A phenylalanine stands out from one helix of Tetratricopeptide TPR_1 repeat-containing protein, a target from Caldicellulosiruptor, and the starting nanobody brings both its CDR1 and CDR3 loops against that ring. All structures and binding changes here are computed, not measured, and reflect how a predictive model rates each variant's interface.

Target sequence: MAEWWEIKLNPKKLKKMIETKLEEIKNDERYGIMDNFAFIAAGRYYMYLGDFEEGKKYILKAIEVKKKDIDTFIKECGYESEAVAINKVRLAKMYRWVGEMDKLKQECLEAANIFRKIYEEEKKTDSVLVLYPDSSRDFYVAWSAAEYYLGNYQMAVDVEKIYAKNTFGIVSSGLAEYILKKDVQALKNQIKILVEGIIEFKCAPNYDTNVYDPWHWYEEAKKIAGLPGIFSLFDLSPPLLPIW

Starting nanobody: QVQLQESGGGLVQAGGSLRLSCTTSGFTPSDVVDSWFRQAPGEEREFVGAIDSNGFRTDYADSVEGRFTISRDNAKNTFYLQMNSLKTEDTAVYYCARLYGDFGRARHPQAYHVWGQGTQVTVSS

Backbone model:
């Protein structure tokens, strides 16, 4: 019997989706293309199929590609650039999926320091970041996620106040607020919203929704709540707000 | 440092077609936005279209949607602007540009990190 928080995936469909992604990866490699998204998709599909060793193998490949991307962004934009900071958070999320919690926190710390510095400097100018925050969704979503993983929950909430004037809320900021307020019911509601959205929009457990990434935050919300999930396999820390 | 070089500009009659190319000097990383802008004399630089690093997302200015198509060939480190049904008001210098980051900023020229030198497109009646 499926629980209200549980999403059951069809193993036959997962195997077919894996085959498709492996063929895309093989074809890309013939032309010297490194497709970070295909590695993430294959890895996550394997994990939901229950093959965690093969899943981890592909997420580690995605990590190596992202590290090269970050080196390029440092060269092109400088270390203290939003491109570097956003992509450090994307890298941290990949570390989350393979249980590398110390590396996750190191990347989030570096990213958060960059985000804070950029925001304070750009408040002094007519920048897109400050004048059009809804056009800078990746910046604020990534900044909130970094602060969340550092345990800076009030800062994660404050980031949403800057961003969310007219827009979709930031899941990491919501989770941070529920933890601060010990709001078990709000956490349950968030999990229901994520489950319903994944099912209604038929979201595959891949990275195609880069900014939102509902499967990542679904697994994170379950971990906070003390529910079974992928993150509970790799992260043995106690739940922050158990819903029992 | 990455360099962007436009090619394919020229003179074309109204109703005609032209294909612009932007060649980048290196491998395309994940999570970049590549775009085309144009600037007519005395005007501000205008957004034309954008494509993400893997081609999944595209965006077009209303004035060109349905007539222009942006595409990319990462094996050749090149992205393209196919311009069909050209009008005299499409006359401008066309620039390619790269943004490292947020696709939500694709329409804002001040967000872009690297620019090409520009190529002239002239549409005669």
């Amino acid at each position: 019997m499926a629980e209200w928080w549980e999403i059951k995936l069809n193993p036959k469909k997962l195997k077919k989706m894996i085959e498709t992604k492996l063929e895309e990866i093989k074809n890309d490699e013939r032309y010297g293309i490194m497709d970070n998204f295909a590695f993430i998709a294959a890895g996550r599909y394997y994990m939901y199929l229950g093959d965690f060793e093969e899943g981890k193998k592909y997420i580690l490949k995605a990590i190596e590609v992202k590290k090269k991307d970050i080196d390029t962004f440092i060269k092109e934009c400088g270390y203290e650039s939003e491109a570097v900071a956003i992509n450090k958070v994307r890298l941290a999320k990949m570390y989350r999926w393979v249980g590398e919690m110390d590396k996750l926190k190191q990347e989030c710390l570096e990213a958060a320091n960059i985000f804070r510095k950029i925001y304070e400097e750009e408040k002094k100018t007519d920048s897109v970041l400050v004048l059009y925050p809804d056009s800078s969704r990746d910046f604020y979503v990534a900044w909130s996620a970094a602060e969340y993983y550092l345990g800076n929950y009030q800062m994660a909430v404050d980031v949403e106040k800057i961003y969310a004037k007219n827009t979709f809320g930031i899941v990491s900021s919501g989770l941070a607020e529920y933890i601060l307020k010990k709001d078990v019911q709000a956490l349950k509601n968030q999990i229901k919203i994520l489950v319903e959205g994944i099912i209604e929009f038929k979201c595959a457990p891949n990275y195609d929704t880069n900014v939102y990434d509902p499967w990542h935050w679904y697994e994170e919300a379950k971990k906070i709540a003390g529910l079974p999930g992928i993150f509970s396999l790799f992260d043995l820390s106690p739940p922050l707000l158990p819903i029992w | 440092q990455v360099q962007l070089q436009e090619s394919g500009g020229g003179l074309v009659q109204a109703g005609g077609s032209l294909r612009l190319s932007c060649t980048t000097s290196g491998f395309t990383p994940s999570d970049v936005v590549d775009s085309w802008f144009r600037q007519a004399p005395g005007e501000e630089r205008e957004f034309v279209g954008a494509i993400d690093s893997n081609g999944f997302r595209t965006d077009y200015a209303d004035s060109v949607e349905g007539r222009f198509t942006i595409s990319r060939d990462n094996a050749k480190n090149t992205f393209y602007l196919q311009m069909n049904s050209l009008k005299t008001e499409d006359t401008a210098v066309y620039y390619c540009a790269r943004l490292y980051g947020d696709f939500g900023r694709a329409r804002h020229p001040q967000a872009y990190h690297v620019w090409g030198q520009g190529t002239q497109v002239t549409v005669s009646s």

Numbering runs sequentially along each chain, without an antibody scheme. The ring is target Phe73, met by the binder's Pro29, Val32 and Tyr100. Elsewhere, binder Asp31 pairs with target Lys66 and Arg90, and binder Arg105 with target Glu82. Each design is built on the running best, initially this nanobody.

The first design combines Val32→Ile in CDR1 with Gly104→Pro and Arg105→Leu in CDR3, and is predicted to be very harmful. The model cannot place it reliably, so the new contacts are unknown. Leucine cannot reproduce arginine's salt bridge to target Glu82, and proline restricts a backbone that glycine leaves flexible, but no single replacement can be blamed.

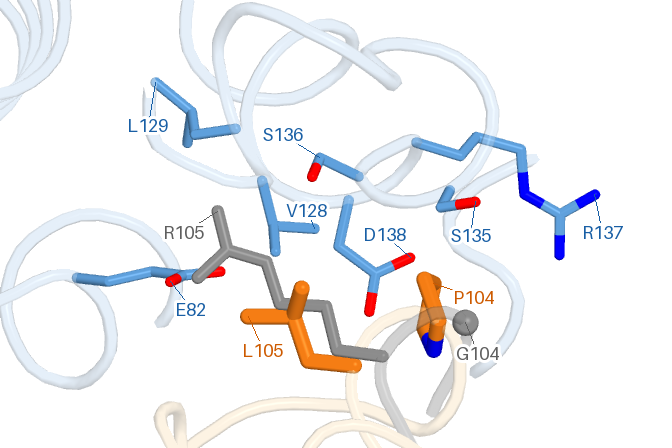
Arg105→Leu and Gly104→Pro near target Glu82, Val128 and Ser135, with old side chains in gray, new ones in orange and target residues in blue. In every panel, a dashed line is a polar contact in that particular model; a bond that most other predictions lack is treated as absent in the text.

Pro29→Leu, Asp31→Glu and Asp102→Tyr together are predicted to do great harm. In the running best, Pro29 rests on target Thr72 and Phe73, while Asp102 in CDR3 hydrogen-bonds to the target backbone at Arg137 and Asp138. A bulky tyrosine may not fit there, though without a dependable complex that remains a guess.

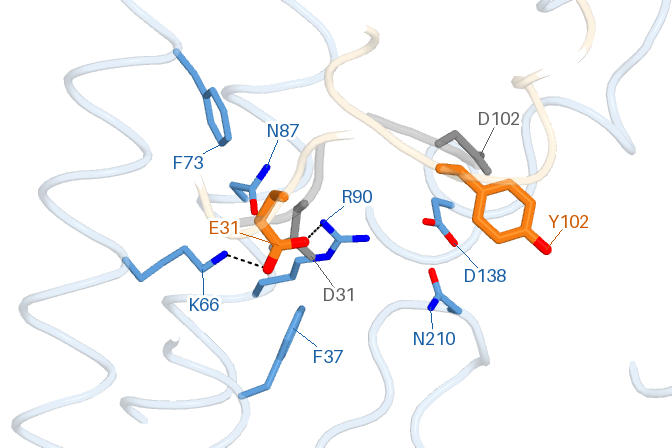
Asp31→Glu and Asp102→Tyr, shown with target Lys66, Arg90 and Asp138.

With Phe56→Asp, Asp102→Leu and Arg105→Ser, the predicted effect is severely harmful. Phe56, in CDR2, has no consistent target contact to lose. The other replacements remove the polar groups that CDR3 offers to target Glu82 and the backbone around Asp138, which may explain why no convincing binding mode emerges.

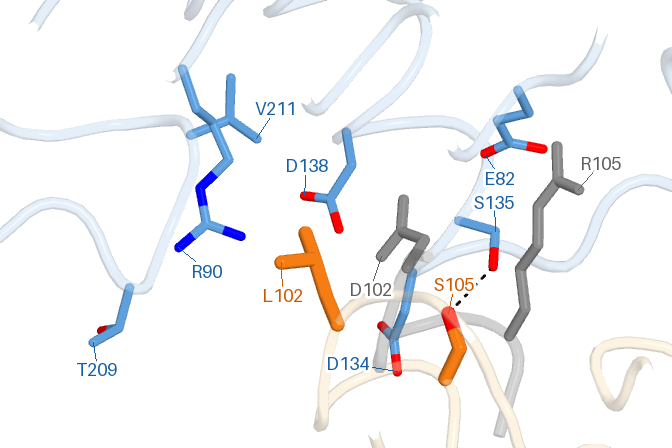
Asp102→Leu and Arg105→Ser, shown with target Glu82, Ser135 and Asp138.

Arg105→Lys on its own is predicted to be helpful. Lysine keeps the salt bridge to target Glu82, the contact with Val128 and the backbone hydrogen bond with Ser135. It trades a hydrogen bond to target Ser136 for packing against both serines, and the backbone of binder Gly104 gains a bond to target Ser135. A slimmer positive group may let the loop settle better. This becomes the running best.

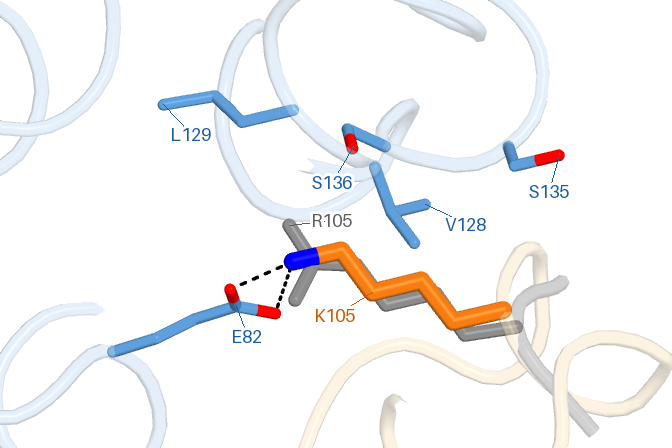
Arg105→Lys beside target Glu82, Val128, Ser135 and Ser136.

Asp102→Asn is predicted to be harmful. The aspartate lies near the like charges of target Glu82 and Asp138, so neutralizing it looks attractive. But it also accepts hydrogen bonds from the target backbone at Arg137, Asp138 and now Phe139. Asparagine gives these up to bond with Glu82, apparently a poor exchange.

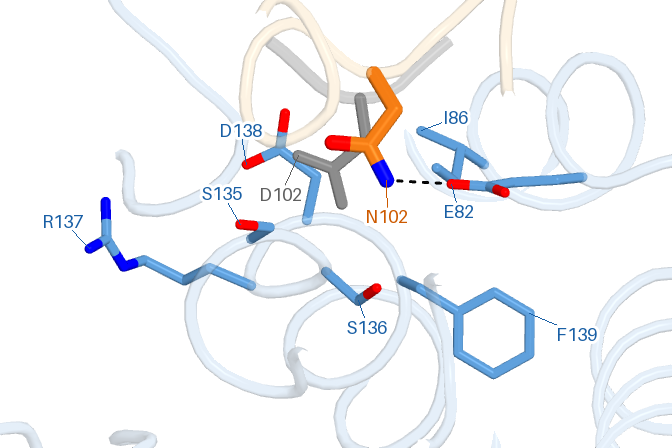
Asp102→Asn among target Glu82, Arg137, Asp138 and Phe139.

In CDR2, Arg57→Asn is predicted to be harmless, leaving binding about the same. Neither side chain touches the target consistently. Binder Asp102 loses its bond to the backbone of target Phe139 at no evident cost, and the running best keeps Arg57.

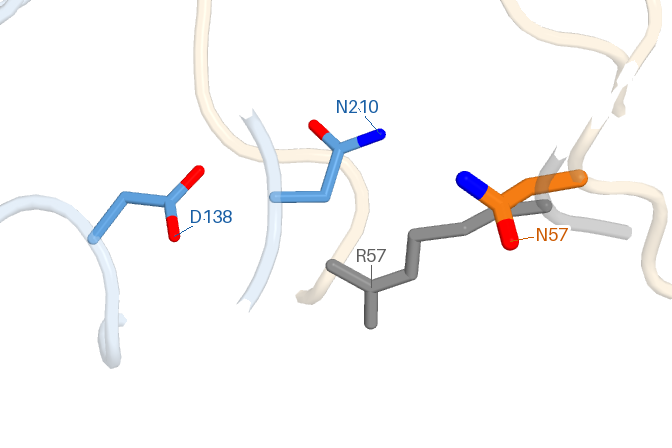
Arg57→Asn, shown with target Asp138 and Asn210.

A design carrying Pro29→Ser, Asp102→Glu and Gly104→Tyr comes out as very harmful in the prediction. It yields no trustworthy structure. At stake are Pro29's packing on target Asp69 and Phe73, Asp102's bonds to the target backbone, and Gly104's bond to target Ser135. Enlarging two nearby CDR3 residues could crowd that loop.

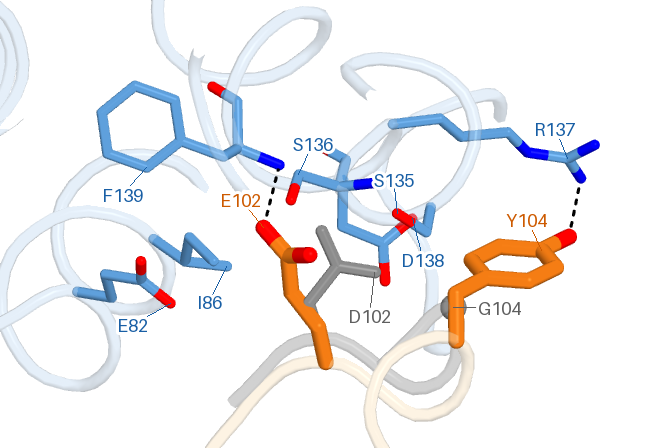
Asp102→Glu and Gly104→Tyr beside target Glu82 and the stretch from Ser135 to Phe139.

Ser30→Tyr, Asp31→Leu and Gln110→Tyr are jointly predicted to be highly harmful. Ser30 normally hydrogen-bonds to target Asn36 and Asp69, Asp31 pairs with target Lys66 and Arg90, and Gln110 leans on target Val128. The variant's placement is uncertain, but larger, greasier side chains seem ill suited to the polar surface under CDR1.

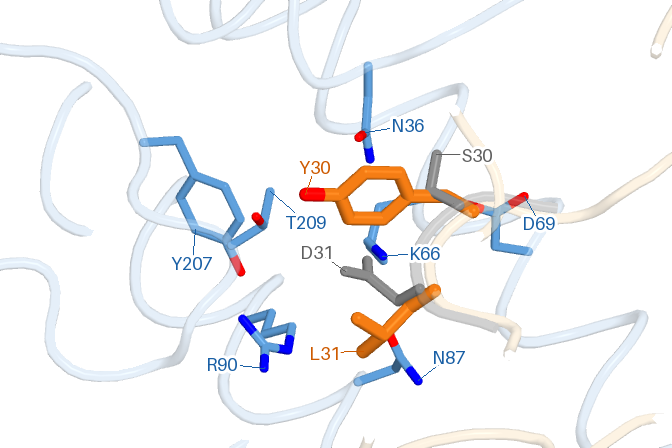
Ser30→Tyr and Asp31→Leu near target Asn36, Lys66, Asp69 and Arg90.

The prediction for Phe56→Met is that it is harmless, with no real gain. Neither the ring nor the flexible methionine makes lasting contact with the target from this CDR2 position, which probably explains the indifference. Phe56 stays.

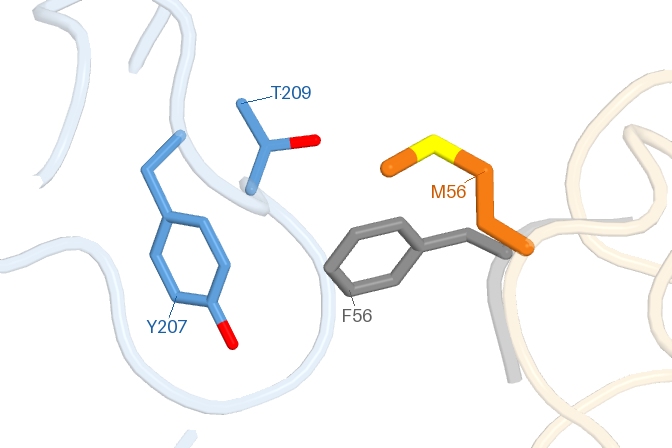
Phe56→Met, shown with target Tyr207 and Thr209.

Ser30→Ile, alone in CDR1, is predicted to be very harmful. The model no longer settles on a bound arrangement. Serine's small hydroxyl side chain bonds to target Asn36 and Asp69, whereas isoleucine offers only branched hydrocarbon. Lost hydrogen bonds, added bulk or both could be responsible.

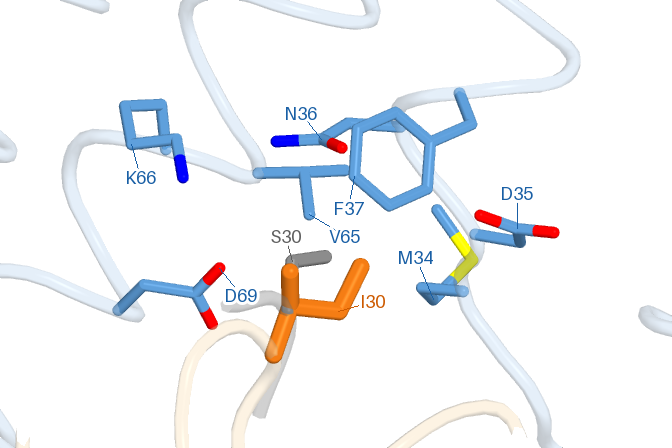
Ser30→Ile beside target Asn36, Phe37 and Asp69.

Asp31→Glu, Asn54→Lys and His108→Phe, one in each CDR, are together predicted to be very helpful. Glu31 keeps the salt bridges to target Lys66 and Arg90, reaches Phe37 and no longer sits close to the negative Asp69. Lys54 lies against target Phe37, which asparagine only grazes. Phe108 gives up histidine's hydrogen bond to target Ser135 but stays on Val128 and Tyr132, natural partners for a nonpolar ring.

Elsewhere, binder Phe27 picks up target Lys68 and Thr72, and binder Val32 leaves target Phe73. Binder Asp102 loses both its closeness to target Glu82 and its bond to Phe139. The credit cannot be divided, and all three replacements enter the running best.

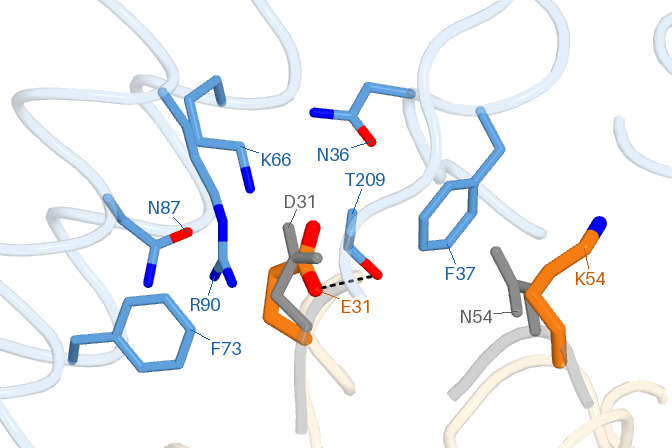
Asp31→Glu and Asn54→Lys near target Phe37, Lys66 and Arg90.

Asp102→Gln is predicted to be harmless, with little change either way. Glutamine keeps the bonds to the target backbone at Arg137 and Asp138, adds bonds to Glu82 and the Phe139 backbone, and touches Ile86. Set against asparagine's result in an earlier background, this suggests that reaching the backbone matters more than charge. The extra contacts bring no clear gain, so Asp102 remains.

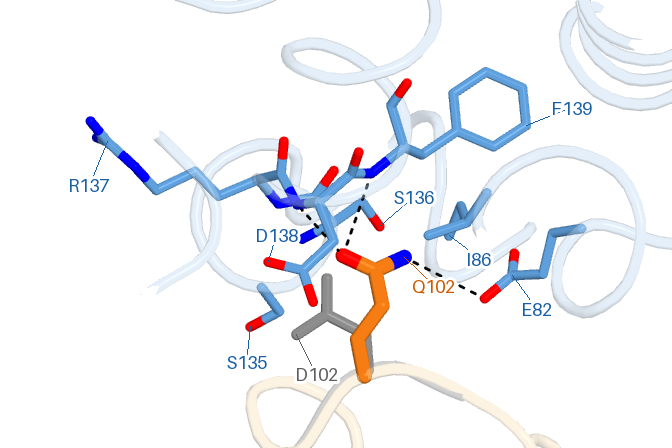
Asp102→Gln among target Glu82, Ile86, Arg137, Asp138 and Phe139.

For Lys54→Ser, the predicted effect is strongly harmful. Lysine extends from CDR2 to target Phe37, while serine makes no stable contact, and binder Phe27 also slips off target Lys68. The position seems to need lysine's reach, and perhaps its charge.

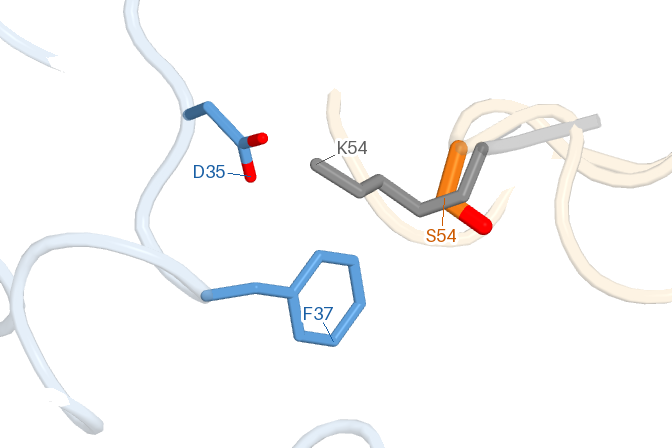
Lys54→Ser beside target Asp35 and Phe37.

Back in CDR3, Lys105→Phe is predicted to be very harmful. The ring still covers target Val128, Ser135 and Ser136, but the salt bridge to Glu82 disappears, and binder Asp102 loses touch with target Ser136. Since arginine and lysine both supply that bridge, packing appears to be no substitute for positive charge here.

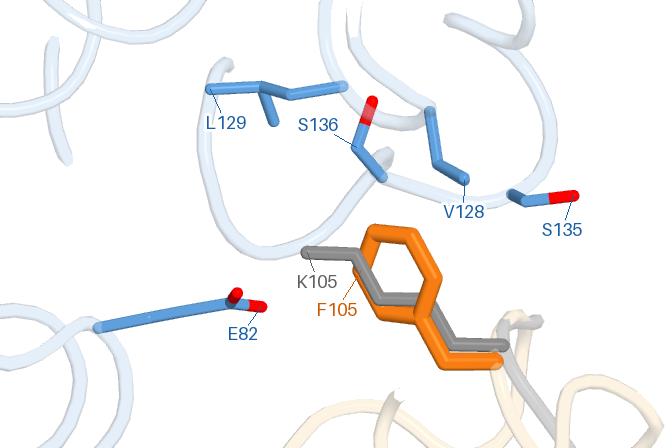
Lys105→Phe beside target Glu82, Val128, Ser135 and Ser136.

In the same loop, Phe103→Lys is predicted to be helpful. Phenylalanine has no regular partner, whereas lysine hydrogen-bonds to the backbone of target Thr209 and uses its own backbone to bond with target Asp138. Binder Asp102 gains bonds to target Glu82 and Phe139, and binder Val32 returns to target Phe73. These gains apparently outweigh lysine's proximity to the positive target Arg90 and some lost packing by binder Phe27 and Pro29. Lys103 joins the running best.

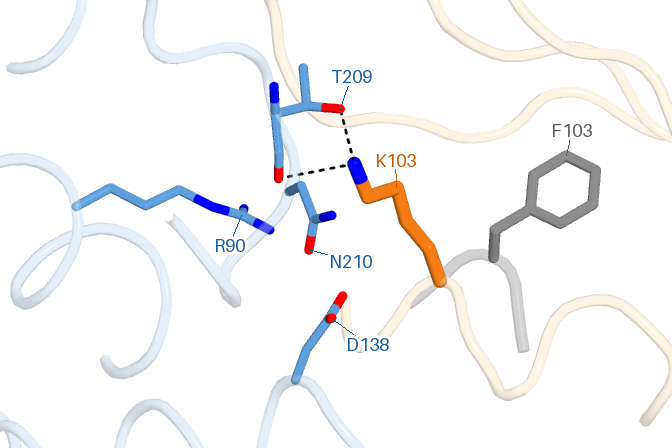
Phe103→Lys near target Arg90, Asp138 and Thr209.

Combining Glu31→Leu, Lys54→Glu and Gln110→Met is predicted to be severely harmful. Much of the packing survives, on target Phe37, Arg90 and Val128. However, Leu31 cannot form glutamate's salt bridge to target Arg90. In the current running best, Lys54 also pairs with target Asp28 and Asp35, and glutamate forfeits those bridges. Lost charge pairing is the likely cause, though the replacements are not tested separately.

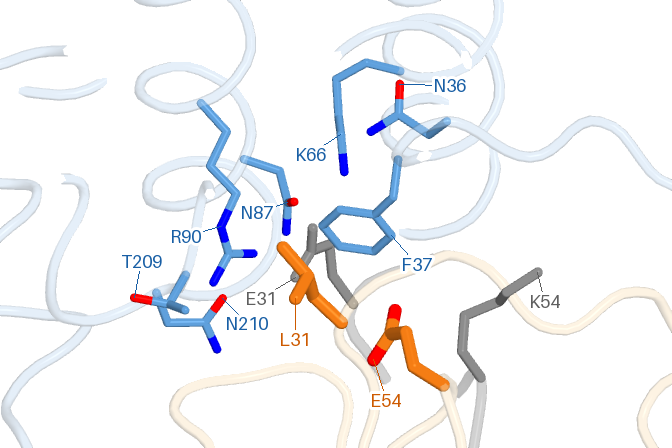
Glu31→Leu and Lys54→Glu near target Phe37, Lys66 and Arg90.

Tyr100→Arg, in CDR3, is predicted to be very harmful. Arginine touches the same target residues, Phe73, Glu76 and Cys77, and even adds a salt bridge to Glu76, while binder His113 loses contact with target Cys77. The contacts do not readily explain so large a drop. Perhaps a flat aromatic ring fits this helix face better than a flexible, charged chain.

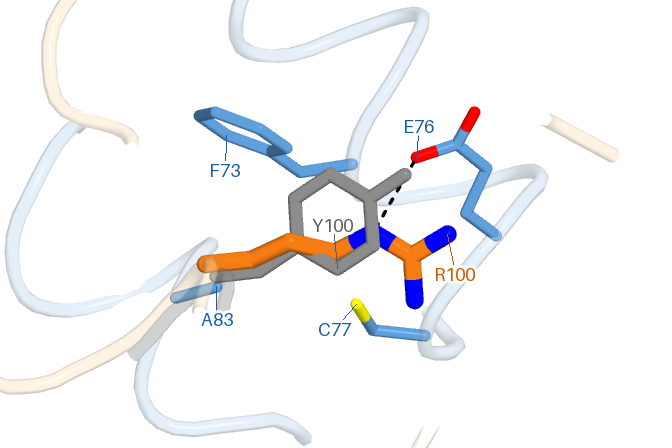
Tyr100→Arg against target Phe73, Glu76 and Cys77.

The overall best design carries Asp31→Glu, Asn54→Lys, Phe103→Lys, Arg105→Lys and His108→Phe. It is predicted to bind far better than the starting nanobody, and its interface is modelled with confidence.

Best design: QVQLQESGGGLVQAGGSLRLSCTTSGFTPSEVVDSWFRQAPGEEREFVGAIDSKGFRTDYADSVEGRFTISRDNAKNTFYLQMNSLKTEDTAVYYCARLYGDKGKARFPQAYHVWGQGTQVTVSS

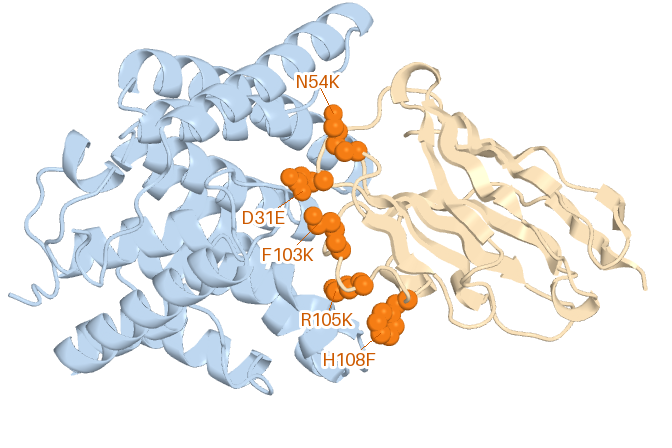
The whole final complex, with the target in pale blue, the binder in pale orange and side chains that differ from the start as orange spheres.

Against this target, the predictions favor charges matched to each local patch: glutamate at binder position 31 for target Arg90, lysine at 54 for target Asp28, Asp35 and the Phe37 ring, and lysine at 105 for target Glu82. They also favor well-placed hydrogen bonds, from a small serine at binder position 30, aspartate or glutamine at 102 reaching the target backbone around Asp138, and lysine at 103 reaching target Thr209. Aromatic rings complete the interface, with binder Tyr100 on target Phe73 and binder Phe108 on target Val128 and Tyr132, although Phe108 and Glu31 show their benefit only as part of a group.

Binder positions 56 and 57 tolerate the replacements tried. The changes to avoid, by these predictions, are a bulky hydrophobe at 30, a short side chain at 54, arginine at 100, asparagine at 102 and loss of the positive charge at 105.